# Refining an antibody against an Enterococcus glutaredoxin domain

The target is a glutaredoxin domain-containing protein from Enterococcus: MITLYCKTNCIQCKKTKLFLDAHRIPYIEKNIEEKEEFREEVKLYGFQSVPVLIPNASTGLNPWFGFHADELRKLKQK

The starting antibody Fv is: VH: QITLKESGPTLVKPTQTLTLTCTFSGFSLSTPVLEVSWIRQPPGKALEWLASIFSDDEKFYNPSLKSRLTVTKDTSKNQVVLTMTNMDPVDTATYYCARSEYRGFDYWGQGTLVTVSS VL: DIQMTQSPSSLSTSVGDRVTITCRASQDIYNNLAWYQQKPGKAPKLLIYDATSLESGVASRFSGSGSGTDFTFTISSLQPEDVATYFCQQTDTYPLTFGQGTKLEIK

The site includes target helix residues I11, Q12, K14, K15, L18 and F19, along with loop residues such as N9, F65 and F67. Numbering runs sequentially along each chain. All structures here are computer models, and the binding effects are predicted from them rather than measured.

## 1. Heavy-chain P32 and D56

Problem: Heavy-chain P32 rests on target A22, while heavy-chain D56 touches target L18 and forms a salt bridge with K14. What do P32->W and D56->Y do?

Solution: They are predicted to impair binding severely, so the starting design stays. W32 reaches target A69 and R73, and Y56 meets target A22. The lost salt bridge may contribute, as may the added bulk.

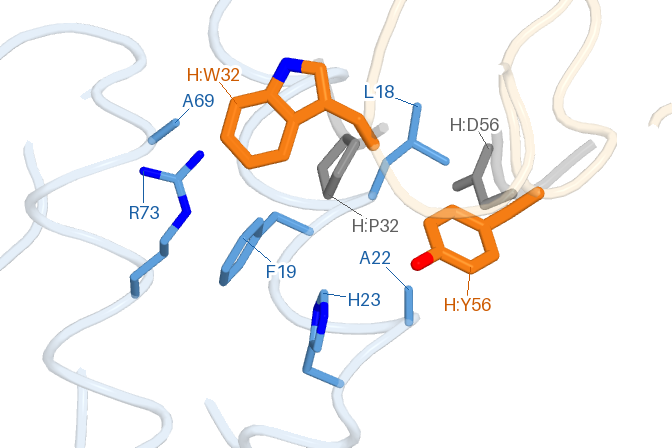
Heavy-chain P32->W and D56->Y near target A22, A69 and R73 (blue), with the old binder laid onto the new pose, old side chains gray and new ones orange. Each close-up shows one of several predicted models, with close polar atoms joined by dashes; the text goes by what most predictions agree on, which may be fewer bonds.

## 2. Heavy-chain F60 and light-chain L96

Problem: Heavy-chain F60 grazes target N9 and K14, and light-chain L96 contacts target I11. How do F60->W and L96->Y fare?

Solution: Predicted binding hardly moves, and neither is kept. W60 settles against target N9 and Y96 stays on target I11, so the larger rings appear merely tolerated.

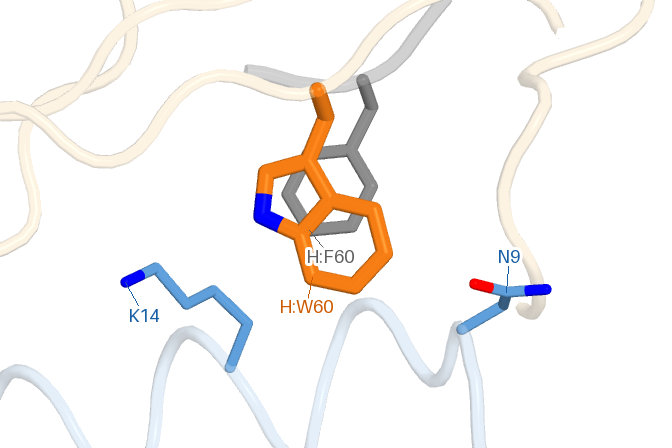
Heavy-chain F60->W beside target N9 and K14.

## 3. Heavy-chain F54 and R103

Problem: Heavy-chain F54 lies across target K14, K15 and L18, while heavy-chain R103 only brushes K15. What follows from F54->W and R103->S?

Solution: This mutant is predicted to improve binding and becomes the best design so far. W54 adds target I11 to the old ring's contacts, while S103 remains marginal. The broader ring may cover the helix better, and removing a positive charge near target K15 could also help.

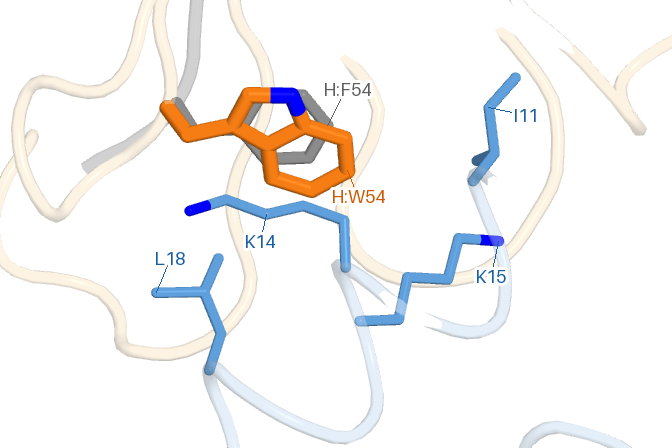
Heavy-chain F54->W with target I11, K14, K15 and L18.

## 4. Heavy-chain F60 and light-chain N32

Problem: Heavy-chain F60 skims target N9, and light-chain N32 sits against target Q12 and hydrogen-bonds to it. Do F60->Y and N32->T matter?

Solution: Binding is predicted to stay about the same, and both are dropped. Y60 remains peripheral. T32 touches target Q12 without the hydrogen bond, suggesting that bond is dispensable.

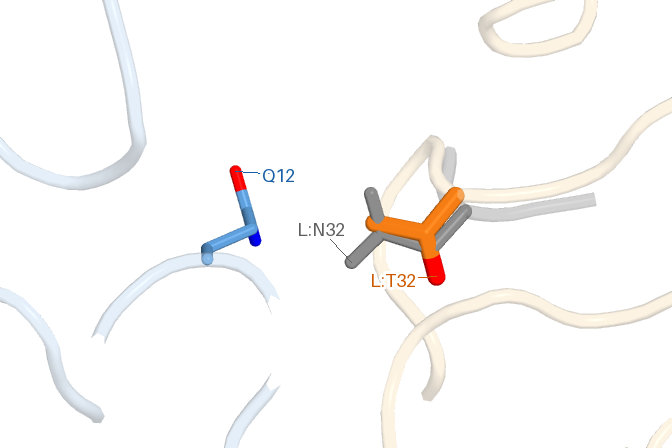
Light-chain N32->T next to target Q12.

## 5. Light-chain Y30 and D92

Problem: Light-chain Y30 contacts target F65 and S49, hydrogen-bonding to the latter. Light-chain D92 shares a backbone hydrogen bond with target I11. What about Y30->S and D92->E?

Solution: Together they are predicted to improve binding, and both join the best design so far. E92 keeps the backbone bond and gains a salt bridge to target K7, plausibly through its longer reach. S30 largely lets go of the target. Contacts also shift elsewhere, so neither replacement earns sole credit.

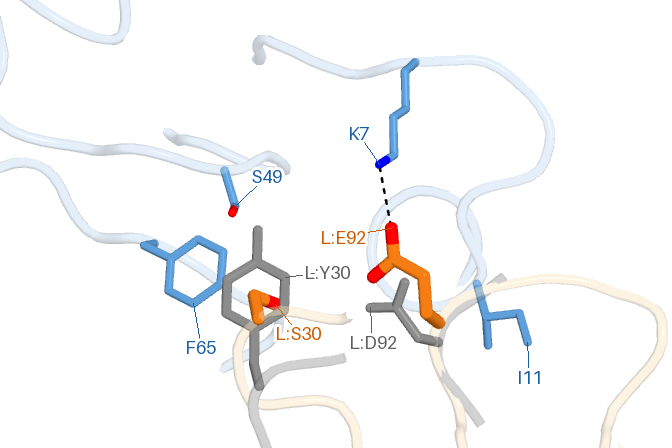
Light-chain D92->E and Y30->S with target K7, I11, S49 and F65.

## 6. Heavy-chain V33 and light-chain E92

Problem: Heavy-chain V33 nestles against target K15, L18 and F19, and light-chain E92 pairs with target K7. What happens with V33->G and E92->D?

Solution: The pair is predicted to impair binding sharply and is discarded. D92 retains the salt bridge in this model, but G33 scarcely reaches the helix, and heavy-chain Y102 loses its packing against target F67 and A69. Removing the side chain at 33 is the likelier cause.

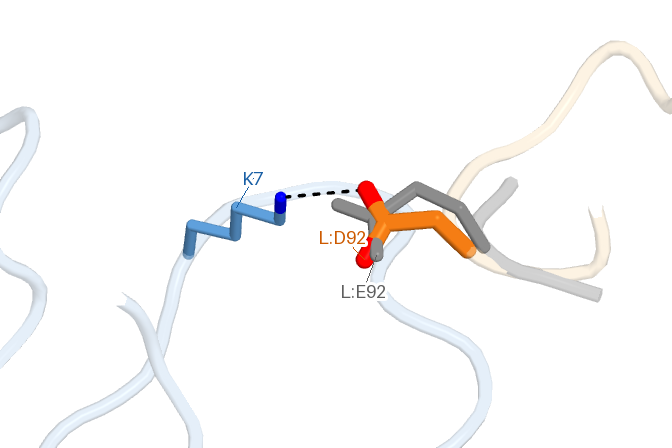
Light-chain E92->D beside target K7.

## 7. Light-chain T93 and Y94

Problem: Light-chain T93 and Y94 both hydrogen-bond to target N9, and Y94 leans on target I11. Where do T93->N and Y94->F lead?

Solution: There is little predicted change, so neither carries forward. N93 makes only glancing contacts, while F94 covers target N9 and I11 and bonds to N9 through the backbone. The tyrosine hydroxyl seems unnecessary.

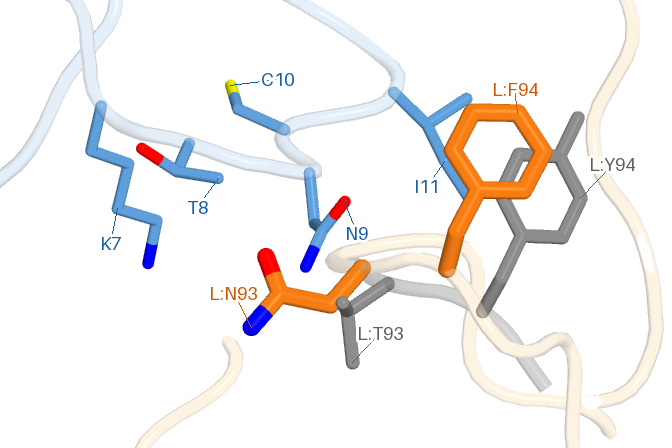
Light-chain T93->N and Y94->F along target K7 through I11.

## 8. Heavy-chain V33 and S103

Problem: Heavy-chain V33 contacts target K15, L18 and F19, and heavy-chain S103 now has a backbone hydrogen bond to K15. How do V33->I and S103->G compare?

Solution: They are predicted to impair binding and are set aside. I33 adds target F67, but G103 loses the backbone bond, and light-chain T93 loosens its hold on target N9. Extra bulk or a more flexible loop may disturb the fit.

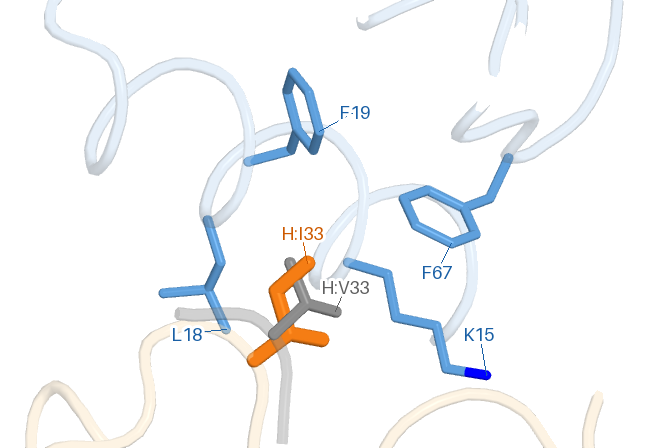
Heavy-chain V33->I among target K15, L18, F19 and F67.

## 9. Heavy-chain D56 and light-chain N31

Problem: Heavy-chain D56 pairs with target K14 and touches L18, while light-chain N31 rests on target F65. What comes of D56->Q and N31->D?

Solution: This mutant is predicted to impair binding and is not kept. Q56 still touches target L18 and D31 still touches target F65, but the salt bridge is gone. That points to the charge at 56.

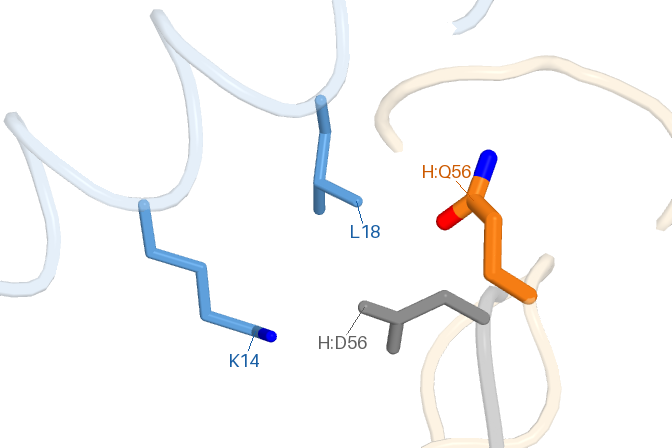
Heavy-chain D56->Q with target K14 and L18.

## 10. Heavy-chain Y102 and light-chain E92

Problem: Heavy-chain Y102 covers target F67 and A69 and hydrogen-bonds to R73, while light-chain E92 bridges to target K7. What do Y102->Q and E92->M change?

Solution: Predicted binding is impaired, so the best design so far stands. Q102 hydrogen-bonds to target K15 and F67 but gives up A69 and R73, and neutral M92 cannot form the salt bridge. Either loss could contribute.

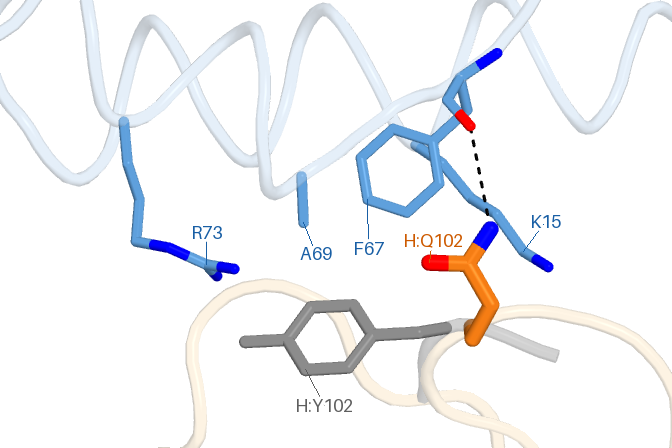
Heavy-chain Y102->Q near target K15, F67, A69 and R73.

## 11. Heavy-chain D56 and S103

Problem: Heavy-chain D56 and S103 engage target K14 and K15, respectively. What is the effect of D56->F and S103->A?

Solution: The replacements are predicted to impair binding, and both are dropped. F56 lies against target L18 and A22 without a salt bridge, and A103 loses the backbone bond. Hydrophobic contact seems a poor substitute for these polar links.

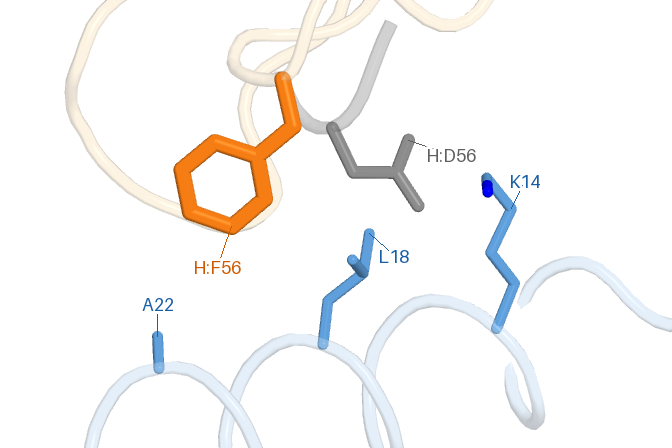
Heavy-chain D56->F with target K14, L18 and A22.

## 12. Light-chain N31 and N32

Problem: Light-chain N31 touches target F65, and light-chain N32 hydrogen-bonds to target Q12. How does the interface take N31->K and N32->H?

Solution: Predicted binding is essentially level, and neither is adopted. K31 finds no lasting partner, while H32 contacts target Q12 and F65 without the hydrogen bond, perhaps covering for its neighbor.

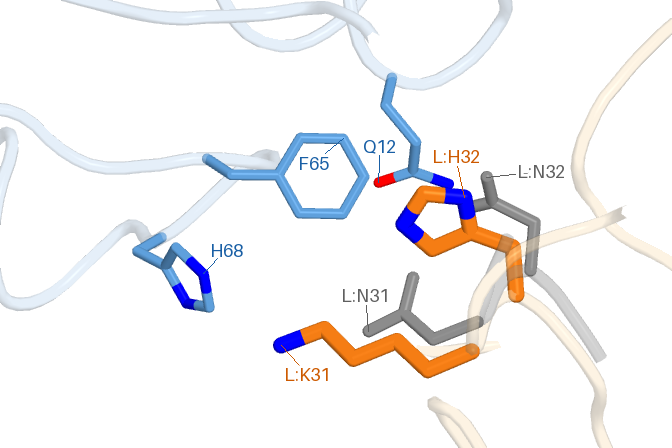
Light-chain N31->K and N32->H near target Q12, F65 and H68.

## 13. Light-chain E92 and Y94

Problem: Light-chain E92 pairs with target K7, and light-chain Y94 engages target N9 and I11. What results from E92->R and Y94->D?

Solution: The mutant is predicted to impair binding greatly and is rejected. Its placement on the target is too uncertain for contacts to explain why. On chemistry alone, arginine might repel target K7, and aspartate would poorly suit hydrophobic I11.

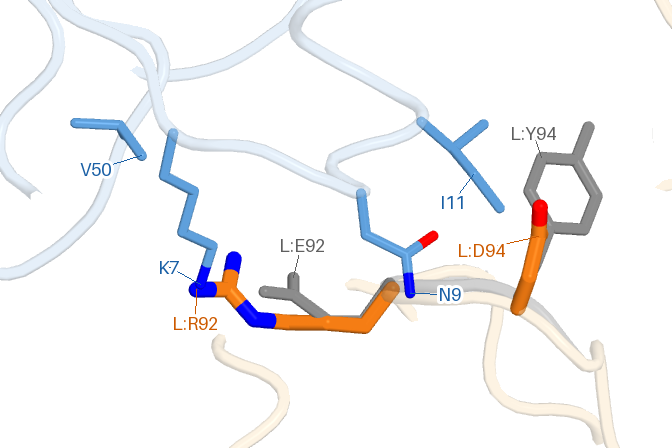
Light-chain E92->R and Y94->D, laid onto the earlier design's pose, near target K7, N9, I11 and V50.

## 14. Heavy-chain F60 and light-chain Y94

Problem: Heavy-chain F60 now rests on target K14, and light-chain Y94 on target I11. What happens when F60->V and Y94->L remove both rings?

Solution: The change is predicted to impair binding, so the rings stay. L94 contacts target N9 and I11, but V60 has no stable contact. Its shorter reach may be responsible, though nearby hydrogen bonds also rearrange.

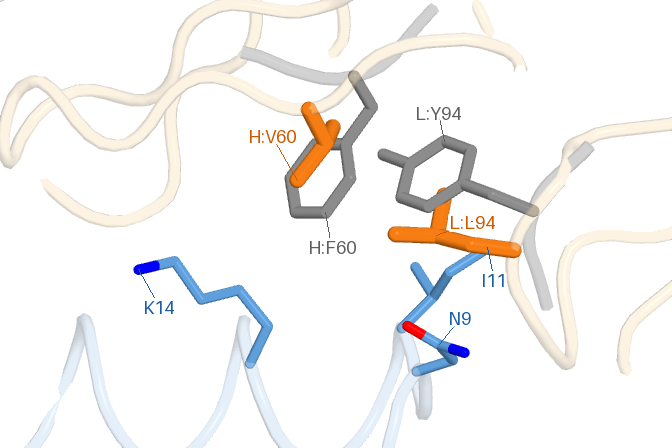
Light-chain Y94->L and heavy-chain F60->V with target N9, I11 and K14.

## 15. Heavy-chain V33 and light-chain E92

Problem: Heavy-chain V33 sits against target K15, L18 and F19, and light-chain E92 bridges to target K7. How do V33->S and E92->G fare?

Solution: Predicted binding is about the same, and the mutant is not adopted. G92 loses the salt bridge but keeps its backbone bond to target I11. S33 hydrogen-bonds to target K15 and F19 and touches F67. Either the new bonds compensate, or the bridge matters only modestly.

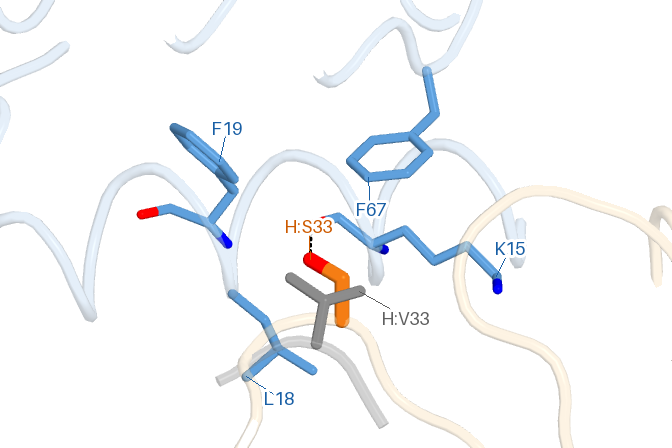
Heavy-chain V33->S among target K15, L18, F19 and F67.

## What this target wants

The best design overall is mutant 5: VH: QITLKESGPTLVKPTQTLTLTCTFSGFSLSTPVLEVSWIRQPPGKALEWLASIWSDDEKFYNPSLKSRLTVTKDTSKNQVVLTMTNMDPVDTATYYCARSEYSGFDYWGQGTLVTVSS VL: DIQMTQSPSSLSTSVGDRVTITCRASQDISNNLAWYQQKPGKAPKLLIYDATSLESGVASRFSGSGSGTDFTFTISSLQPEDVATYFCQQTETYPLTFGQGTKLEIK

It carries heavy-chain F54->W and R103->S with light-chain Y30->S and D92->E, which together are predicted to improve binding greatly over the start.

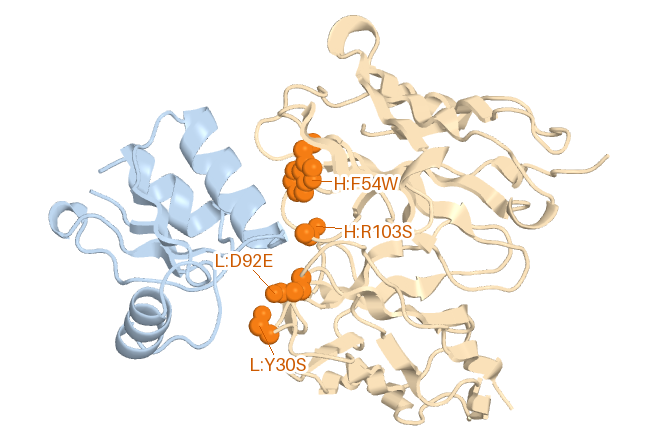
The final complex, with the target pale blue, the binder pale orange and side chains that differ from the start as orange spheres.

Because replacements come in pairs, individual preferences are inferences. On the heavy chain, the predictions favor tryptophan at 54 across target I11, K14, K15 and L18, and an acid at 56 beside target K14, which the unvaried heavy-chain E58 also engages. They favor a small side chain at 33, either valine or serine, along with an aromatic ring at 60, tyrosine at 102 and serine at 103.

On the light chain, they favor serine at 30 together with glutamate at 92 near target K7, and an aromatic ring at 94 against target I11. Positions 31, 32 and 93 appear more forgiving.

The predictions argue against neutralizing heavy-chain D56, placing glycine or isoleucine at heavy-chain 33, and combining a positive light-chain 92 with an acidic 94.